# Changing a minibinder against toxin CcdB

The target is CcdB from Alphaproteobacteria, a member of a family of bacterial toxins. Its binding site combines a loop, neighbouring strands and a helix near the end of the chain, with greasy side chains set among polar and charged ones.

Target sequence: MAQFDVYAPANGTALVVDIQSDVLDGLATRAVIPLVPLQAAPKPIIRLNPMMDVNGIAHSLMTDWMSAVPKSVLGQPVTNLAAHRDSIVSAVDMLVTGI

Starting binder, a helical design of 94 residues: SREREFRRILAALAQLARELARDPGQRELADAIYDFIIASLNLRNFARILQRIEEDPGSSDERRREARSIYRELAEDVEVALEVLERLVREASQ

Computed backbone of the complex, before any changes:
Amino acid sequence: MAQFDVYAPANGTALVVDIQSDVLDGLATRAVIPLVPLQAAPKPIIRLNPMMDVNGIAHSLMTDWMSAVPKSVLGQPVTNLAAHRDSIVSAVDMLVTGI
Amino acid sequence: SREREFRRILAALAQLARELARDPGQRELADAIYDFIIASLNLRNFARILQRIEEDPGSSDERRREARSIYRELAEDVEVALEVLERLVREASQ
């Protein structure tokens, strides 16, 4: 499991992206942000909810819904969003700082 | 307020991590700072959920035990994140 891996959790209806860095691979939980298909997503907040393609389908990053989940519910990753690192980090930064 | 102070401290740490990340040699330390921030936010958010569950007379004993267990796991994750951060800060000071 690597940073920015995307999962379809068994109990979840949305994809989640793992934003936990590889520095903390020993934790019992992973910090995740839901990815919601753009057509089903709430109105995006600029910078906080960037759009990104996941396996060819546009999704909104729901940064304000960040949570922690046990590793056991994640399963196998379906893709990885490291290519969107700058957008994801910028969204988390905005969640924390407000700018 | 306590919430405003908490957020101000996390914002200062995030700004520091952003500056550190500009140097590839400091990226591990920057990542550890962000992990600590994220773990702290998740713990604080879950503390509010736990409080609602504990205060709701309709919550079952099982739901209360499950919430307390999740809270303990999140608190332990903050401790681990802090230990890693402390180690990396010490290494960077040498």

All structures and binding effects here come from computation, not measurement. Each variant is built on and compared with the template, meaning the best design so far, beginning with the starting binder. Changes always refer to binder residues.

## D35E+D77H

Problem: In your opinion, does D35E+D77H push predicted affinity up or down?

Solution: Down, and no reliable pose emerges. In the template, D35 on helix 2 hydrogen-bonds to target S21, and D77 on helix 3 to target T29. A longer acid or a bulkier ring may upset those bonds, but the effects cannot be separated.

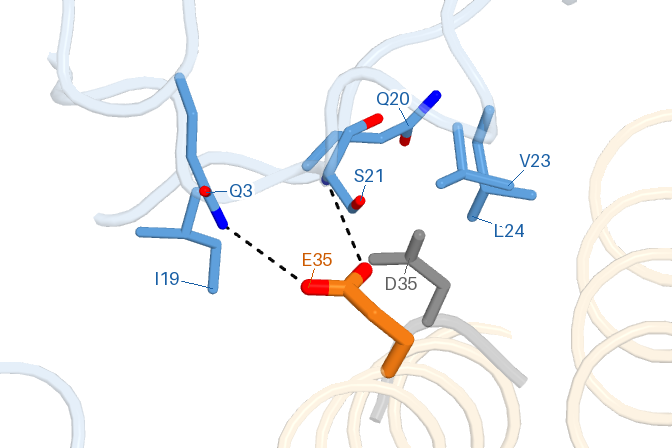
D35E beside target Q20, S21 and L24, with the old side chain gray, the new one orange and target residues blue. Dashes in these pictures mark polar contacts in a single prediction; a bond that most other predictions lack is treated as absent in the text.

## A14V+N42I

Problem: Would A14V+N42I compromise the binder's hold?

Solution: Unlikely; the predicted hold tightens greatly. On helix 1, A14 only grazes the target, whereas valine packs against its D93 and V96. On helix 2, isoleucine keeps asparagine's contacts with target S67 and A68 and adds A31 and M66. Better hydrophobic packing plausibly helps, though neither change can be credited alone. Both enter the template.

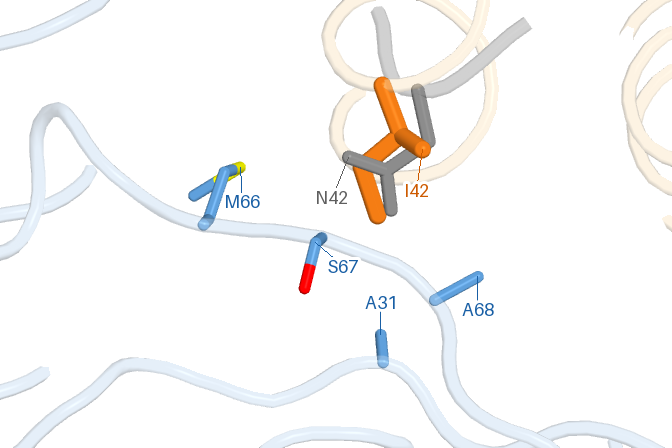
N42I with target A31, M66, S67 and A68.

## E28R

Problem: What is the likely effect of E28R?

Solution: A predicted gain in binding, so R28 is carried forward. Either side chain at this helix 2 position rests on target V23, leaving the gain unexplained by contacts. A positive charge may suit the neighbouring target D22 better.

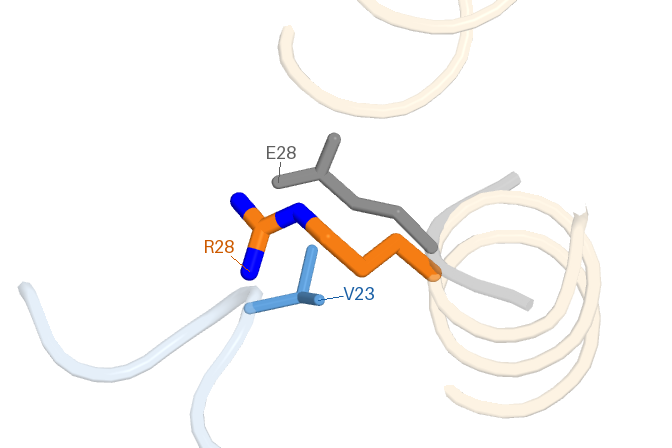
E28R beside target V23.

## D35W

Problem: Does D35W disrupt association with the target?

Solution: Yes, severely, in the prediction. Tryptophan spreads over target I19, Q20, S21 and L24, but gives up aspartate's hydrogen bonds to the side chain and backbone of S21. Binder I38 also loses target I19. Bulk seems a poor substitute for this polar fit.

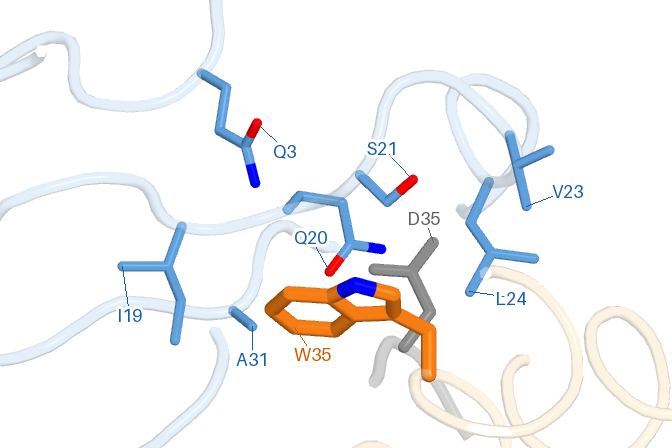
D35W with target I19, Q20, S21 and L24.

## R28H+L74P

Problem: Does R28H+L74P raise, lower or preserve binding?

Solution: It lowers predicted binding sharply. Histidine loses arginine's contact with target V23, and proline loses leucine's faint touch on target A68. Proline may also distort helix 3, since it lacks the backbone hydrogen that helices rely on. Either change could be responsible.

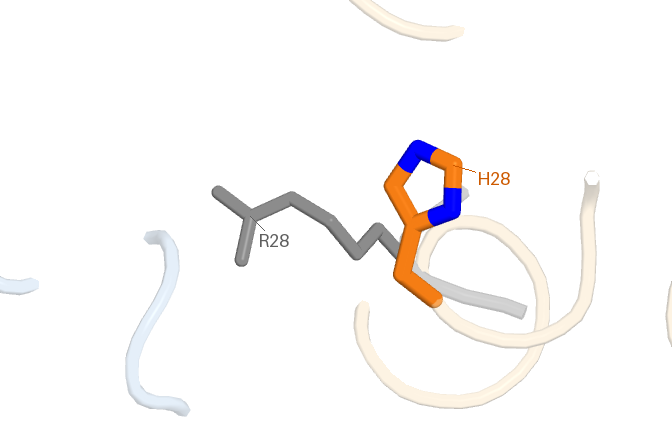
R28H, with the old binder overlaid on the new pose and no target residue near enough to draw.

## V14N+I42H

Problem: Which way would you expect V14N+I42H to move affinity?

Solution: Far down, by prediction, with no dependable pose. The template's V14 packs on target D93 and V96, and its I42 on target A31, M66 and S67. Making both positions polar probably undermines that packing.

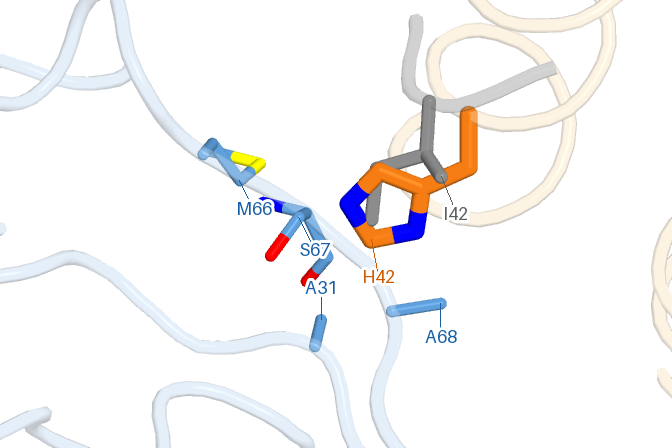
I42H near target A31, M66, S67 and A68.

## I42G

Problem: Is I42G likely to loosen the binder's grip?

Solution: Yes, the modelled grip weakens greatly. Glycine has no side chain to cover target A31, M66 and S67, and binder L41 loses M66 too. This single change suggests that isoleucine's packing matters, although glycine may also destabilize the helix.

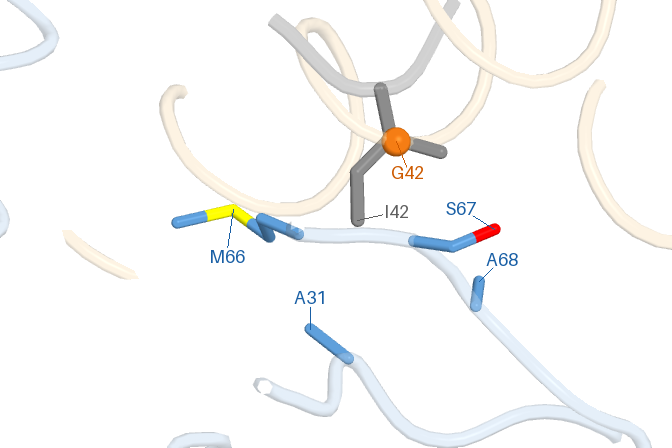
I42G with target A31, M66, S67 and A68.

## V14K+I42Y

Problem: What should we expect from V14K+I42Y?

Solution: A large predicted loss in binding, without a trustworthy pose. Lysine brings charge where valine meets target D93 and V96, and tyrosine may be too big for isoleucine's place by target M66. Their shares in the loss are unknown.

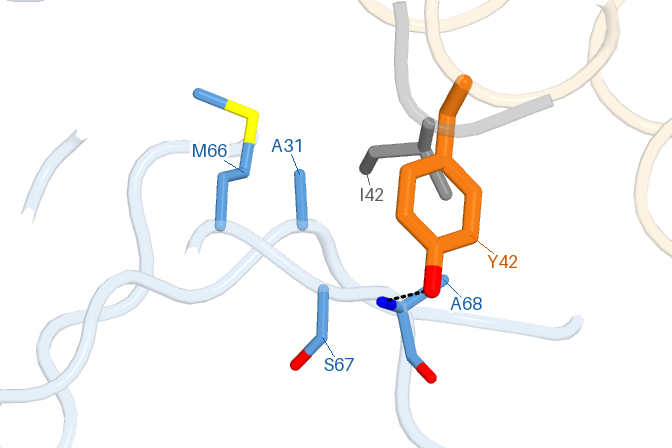
I42Y near target A31, M66, S67 and A68.

## V14F+D35S

Problem: Does V14F+D35S interfere with association?

Solution: Yes, modelled association suffers badly. Phenylalanine keeps target D93 and V96 and adds V92, while serine touches L24 but drops the hydrogen bonds to S21. Losing those bonds would fit the result for D35W, though the larger ring may contribute.

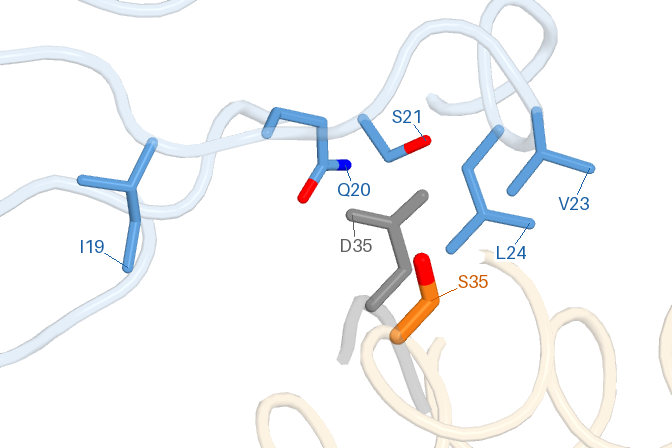
D35S beside target S21 and L24.

## I37P

Problem: Is binding raised, lowered or preserved by I37P?

Solution: Predicted binding is much lower. Both residues merely brush target V96, but binder Y34 loses target V89 and binder L41 loses target M66. Proline probably disturbs helix 2, which carries much of the interface.

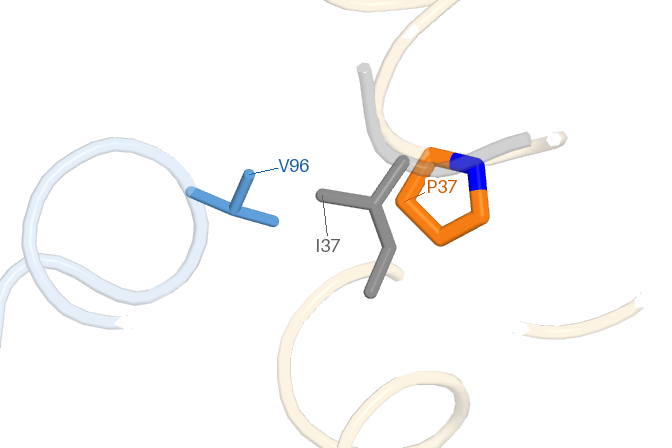
I37P near target V96.

## D31K

Problem: Would you say D31K sends affinity up or down?

Solution: Steeply down, as computed. On helix 2, lysine keeps the packing on target S21 and V23 and turns a like-charge encounter with target D22 into a salt bridge. Yet binder Y34 loses target V89 and V92, and binder L41 loses target M66. Target R85, which pairs with D31 in the starting design, may also disfavor a positive charge.

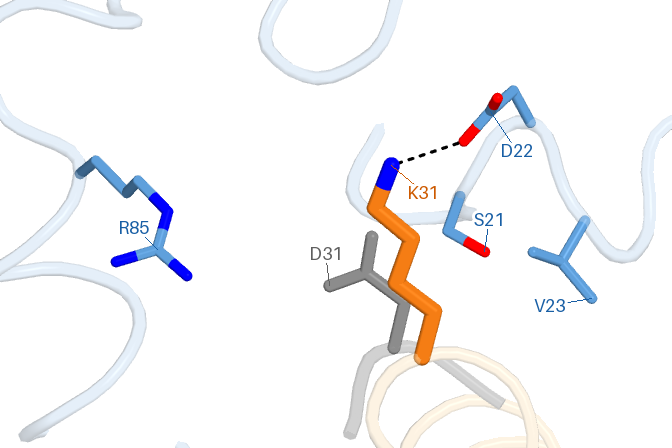
D31K with target S21, D22, V23 and R85.

## A11Y+D35W

Problem: Would A11Y+D35W weaken the hold on the target?

Solution: Yes, the predicted hold is far weaker. Alanine on helix 1 scarcely reaches the target, whereas tyrosine packs on its T97 and I99. Tryptophan again forfeits the bonds to target S21. D35W alone is already costly, so this says little about Y11.

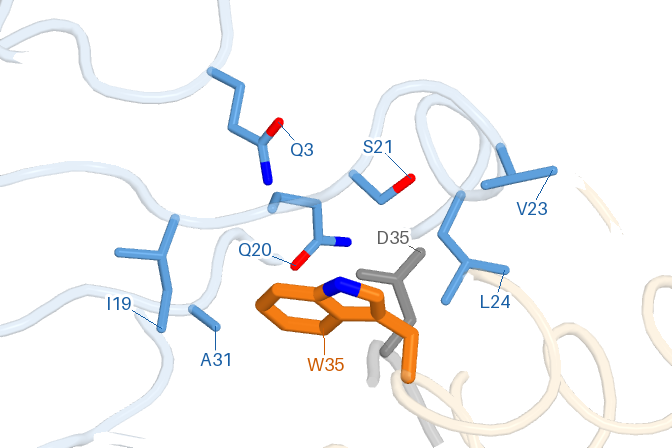
D35W among target I19, Q20, S21, L24 and A31.

## A39Y

Problem: How is A39Y likely to affect binding?

Solution: Predicted binding improves, and Y39 joins the template. Alanine on helix 2 makes no lasting contact. Tyrosine packs against target Q20, L24, L27, A31 and A68 and hydrogen-bonds to Q20 and T29. Its ring and hydroxyl appear to suit a greasy hollow with polar edges. Binder R28 also gains a salt bridge with target D22.

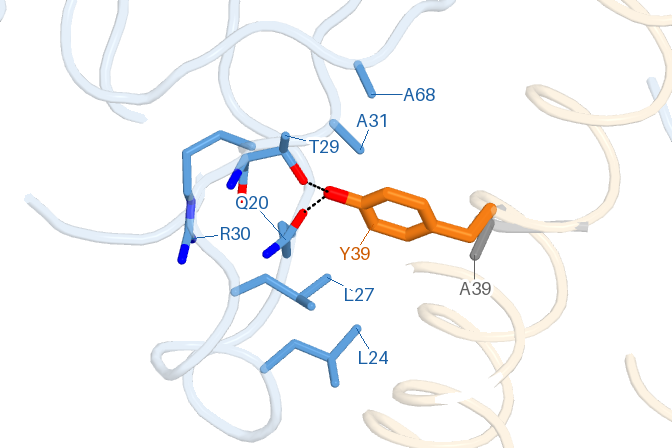
A39Y with target Q20, L24, L27, T29, A31 and A68.

## I37A

Problem: Does I37A disrupt the binder's association?

Solution: Yes, predicted association weakens. Position 37 still only skims target V96, but binder Y34, L41 and I42 lose target V89, M66 and A31, respectively. Since alanine favors helices, I37 may help position its neighbours through its bulk.

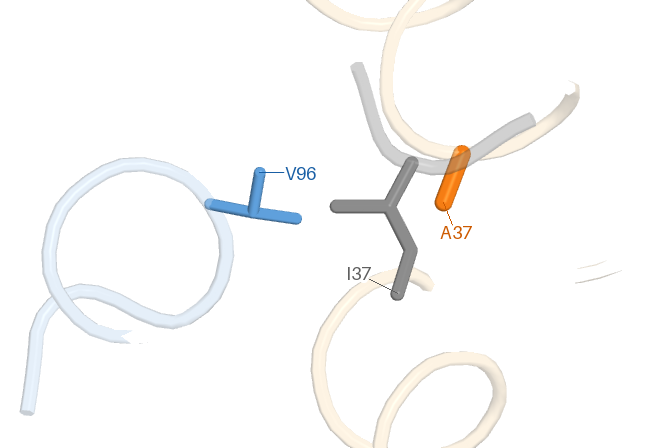
I37A near target V96.

## D77N

Problem: Will D77N raise, lower or preserve binding?

Solution: It roughly preserves predicted binding, and the template keeps D77. Asparagine likewise packs on target L27 and hydrogen-bonds to T29, suggesting that the charge is dispensable.

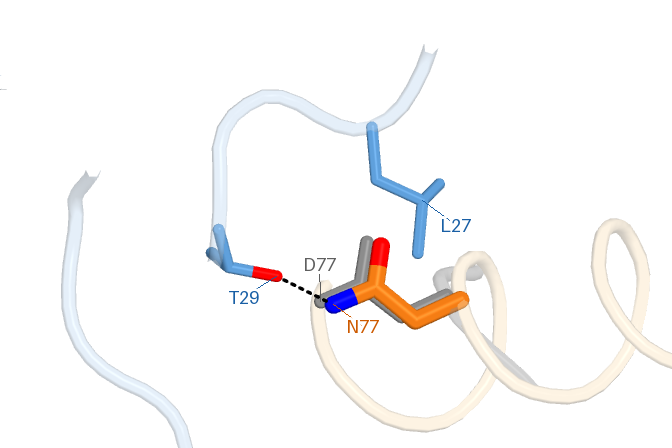
D77N beside target L27 and T29.

## R27G

Problem: What is your guess for R27G, affinity up or down?

Solution: Down, in the model. Glycine removes a like-charge encounter with target R85, but binder Y34 loses target V89, and binder L41 loses target M66 and L95. Added flexibility in helix 2 may outweigh the relief.

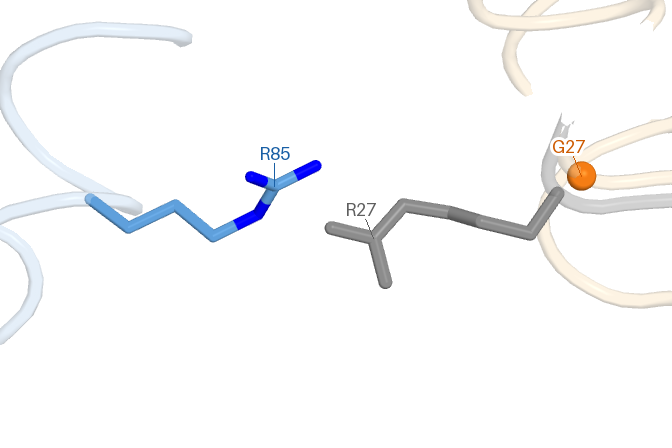
R27G near target R85.

## V80R

Problem: Would V80R compromise the binder's hold?

Solution: Unlikely; the predicted hold stays about the same, and V80 is retained. Both side chains on helix 3 pack against target L27, arginine presumably through its hydrocarbon stem.

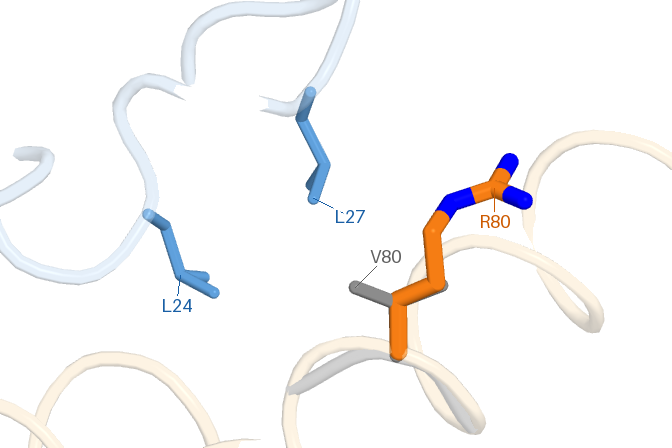
V80R with target L24 and L27.

## I70F

Problem: What is I70F likely to do?

Solution: It makes no real difference to predicted binding and is not adopted. Phenylalanine reaches from helix 3 to target A68, where isoleucine has no steady contact, but that touch apparently adds little.

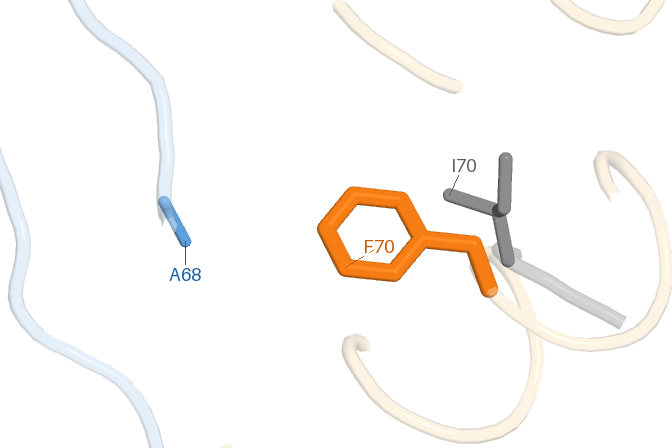
I70F beside target A68.

## What the target wants

The best design carries A14V+E28R+A39Y+N42I. It has a confidently modelled interface and is predicted to bind far better than the starting binder.

Final sequence: SREREFRRILAALVQLARELARDPGQRRLADAIYDFIIYSLILRNFARILQRIEEDPGSSDERRREARSIYRELAEDVEVALEVLERLVREASQ

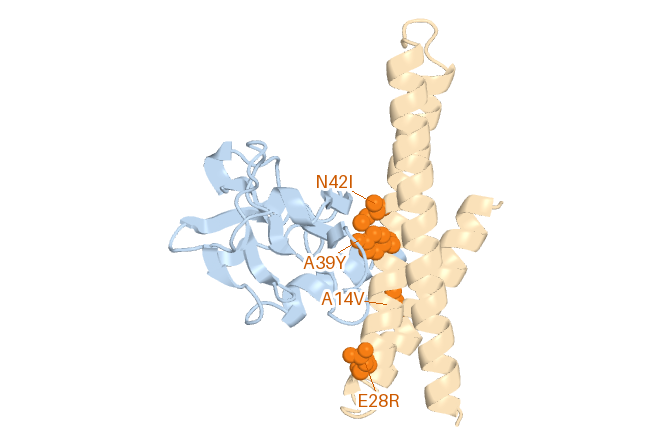
The final complex, with the target pale blue, the binder pale orange and side chains that differ from the start as orange spheres.

The predictions favor an interface centred on binder helix 2: aspartate at 35 to hydrogen-bond with target S21, tyrosine at 39 to fill the space by target L24 and L27 while bonding to Q20 and T29, and a branched hydrophobic residue at 42 against target A31 and M66. They also favor arginine at 28 near target D22, aspartate over lysine at 31, and isoleucine at 37. Valine at 14 fits against target V96, although it is never tested alone.

Binder Y34 and L41 complete the packing, and weaker variants often lose some of their contacts. Helix 3 is more tolerant, accepting asparagine at 77, arginine at 80 or phenylalanine at 70.

The predictions argue against proline or glycine in helix 2, against replacing D35, and against accepting a new salt bridge or extra bulk at the expense of existing packing and hydrogen bonds.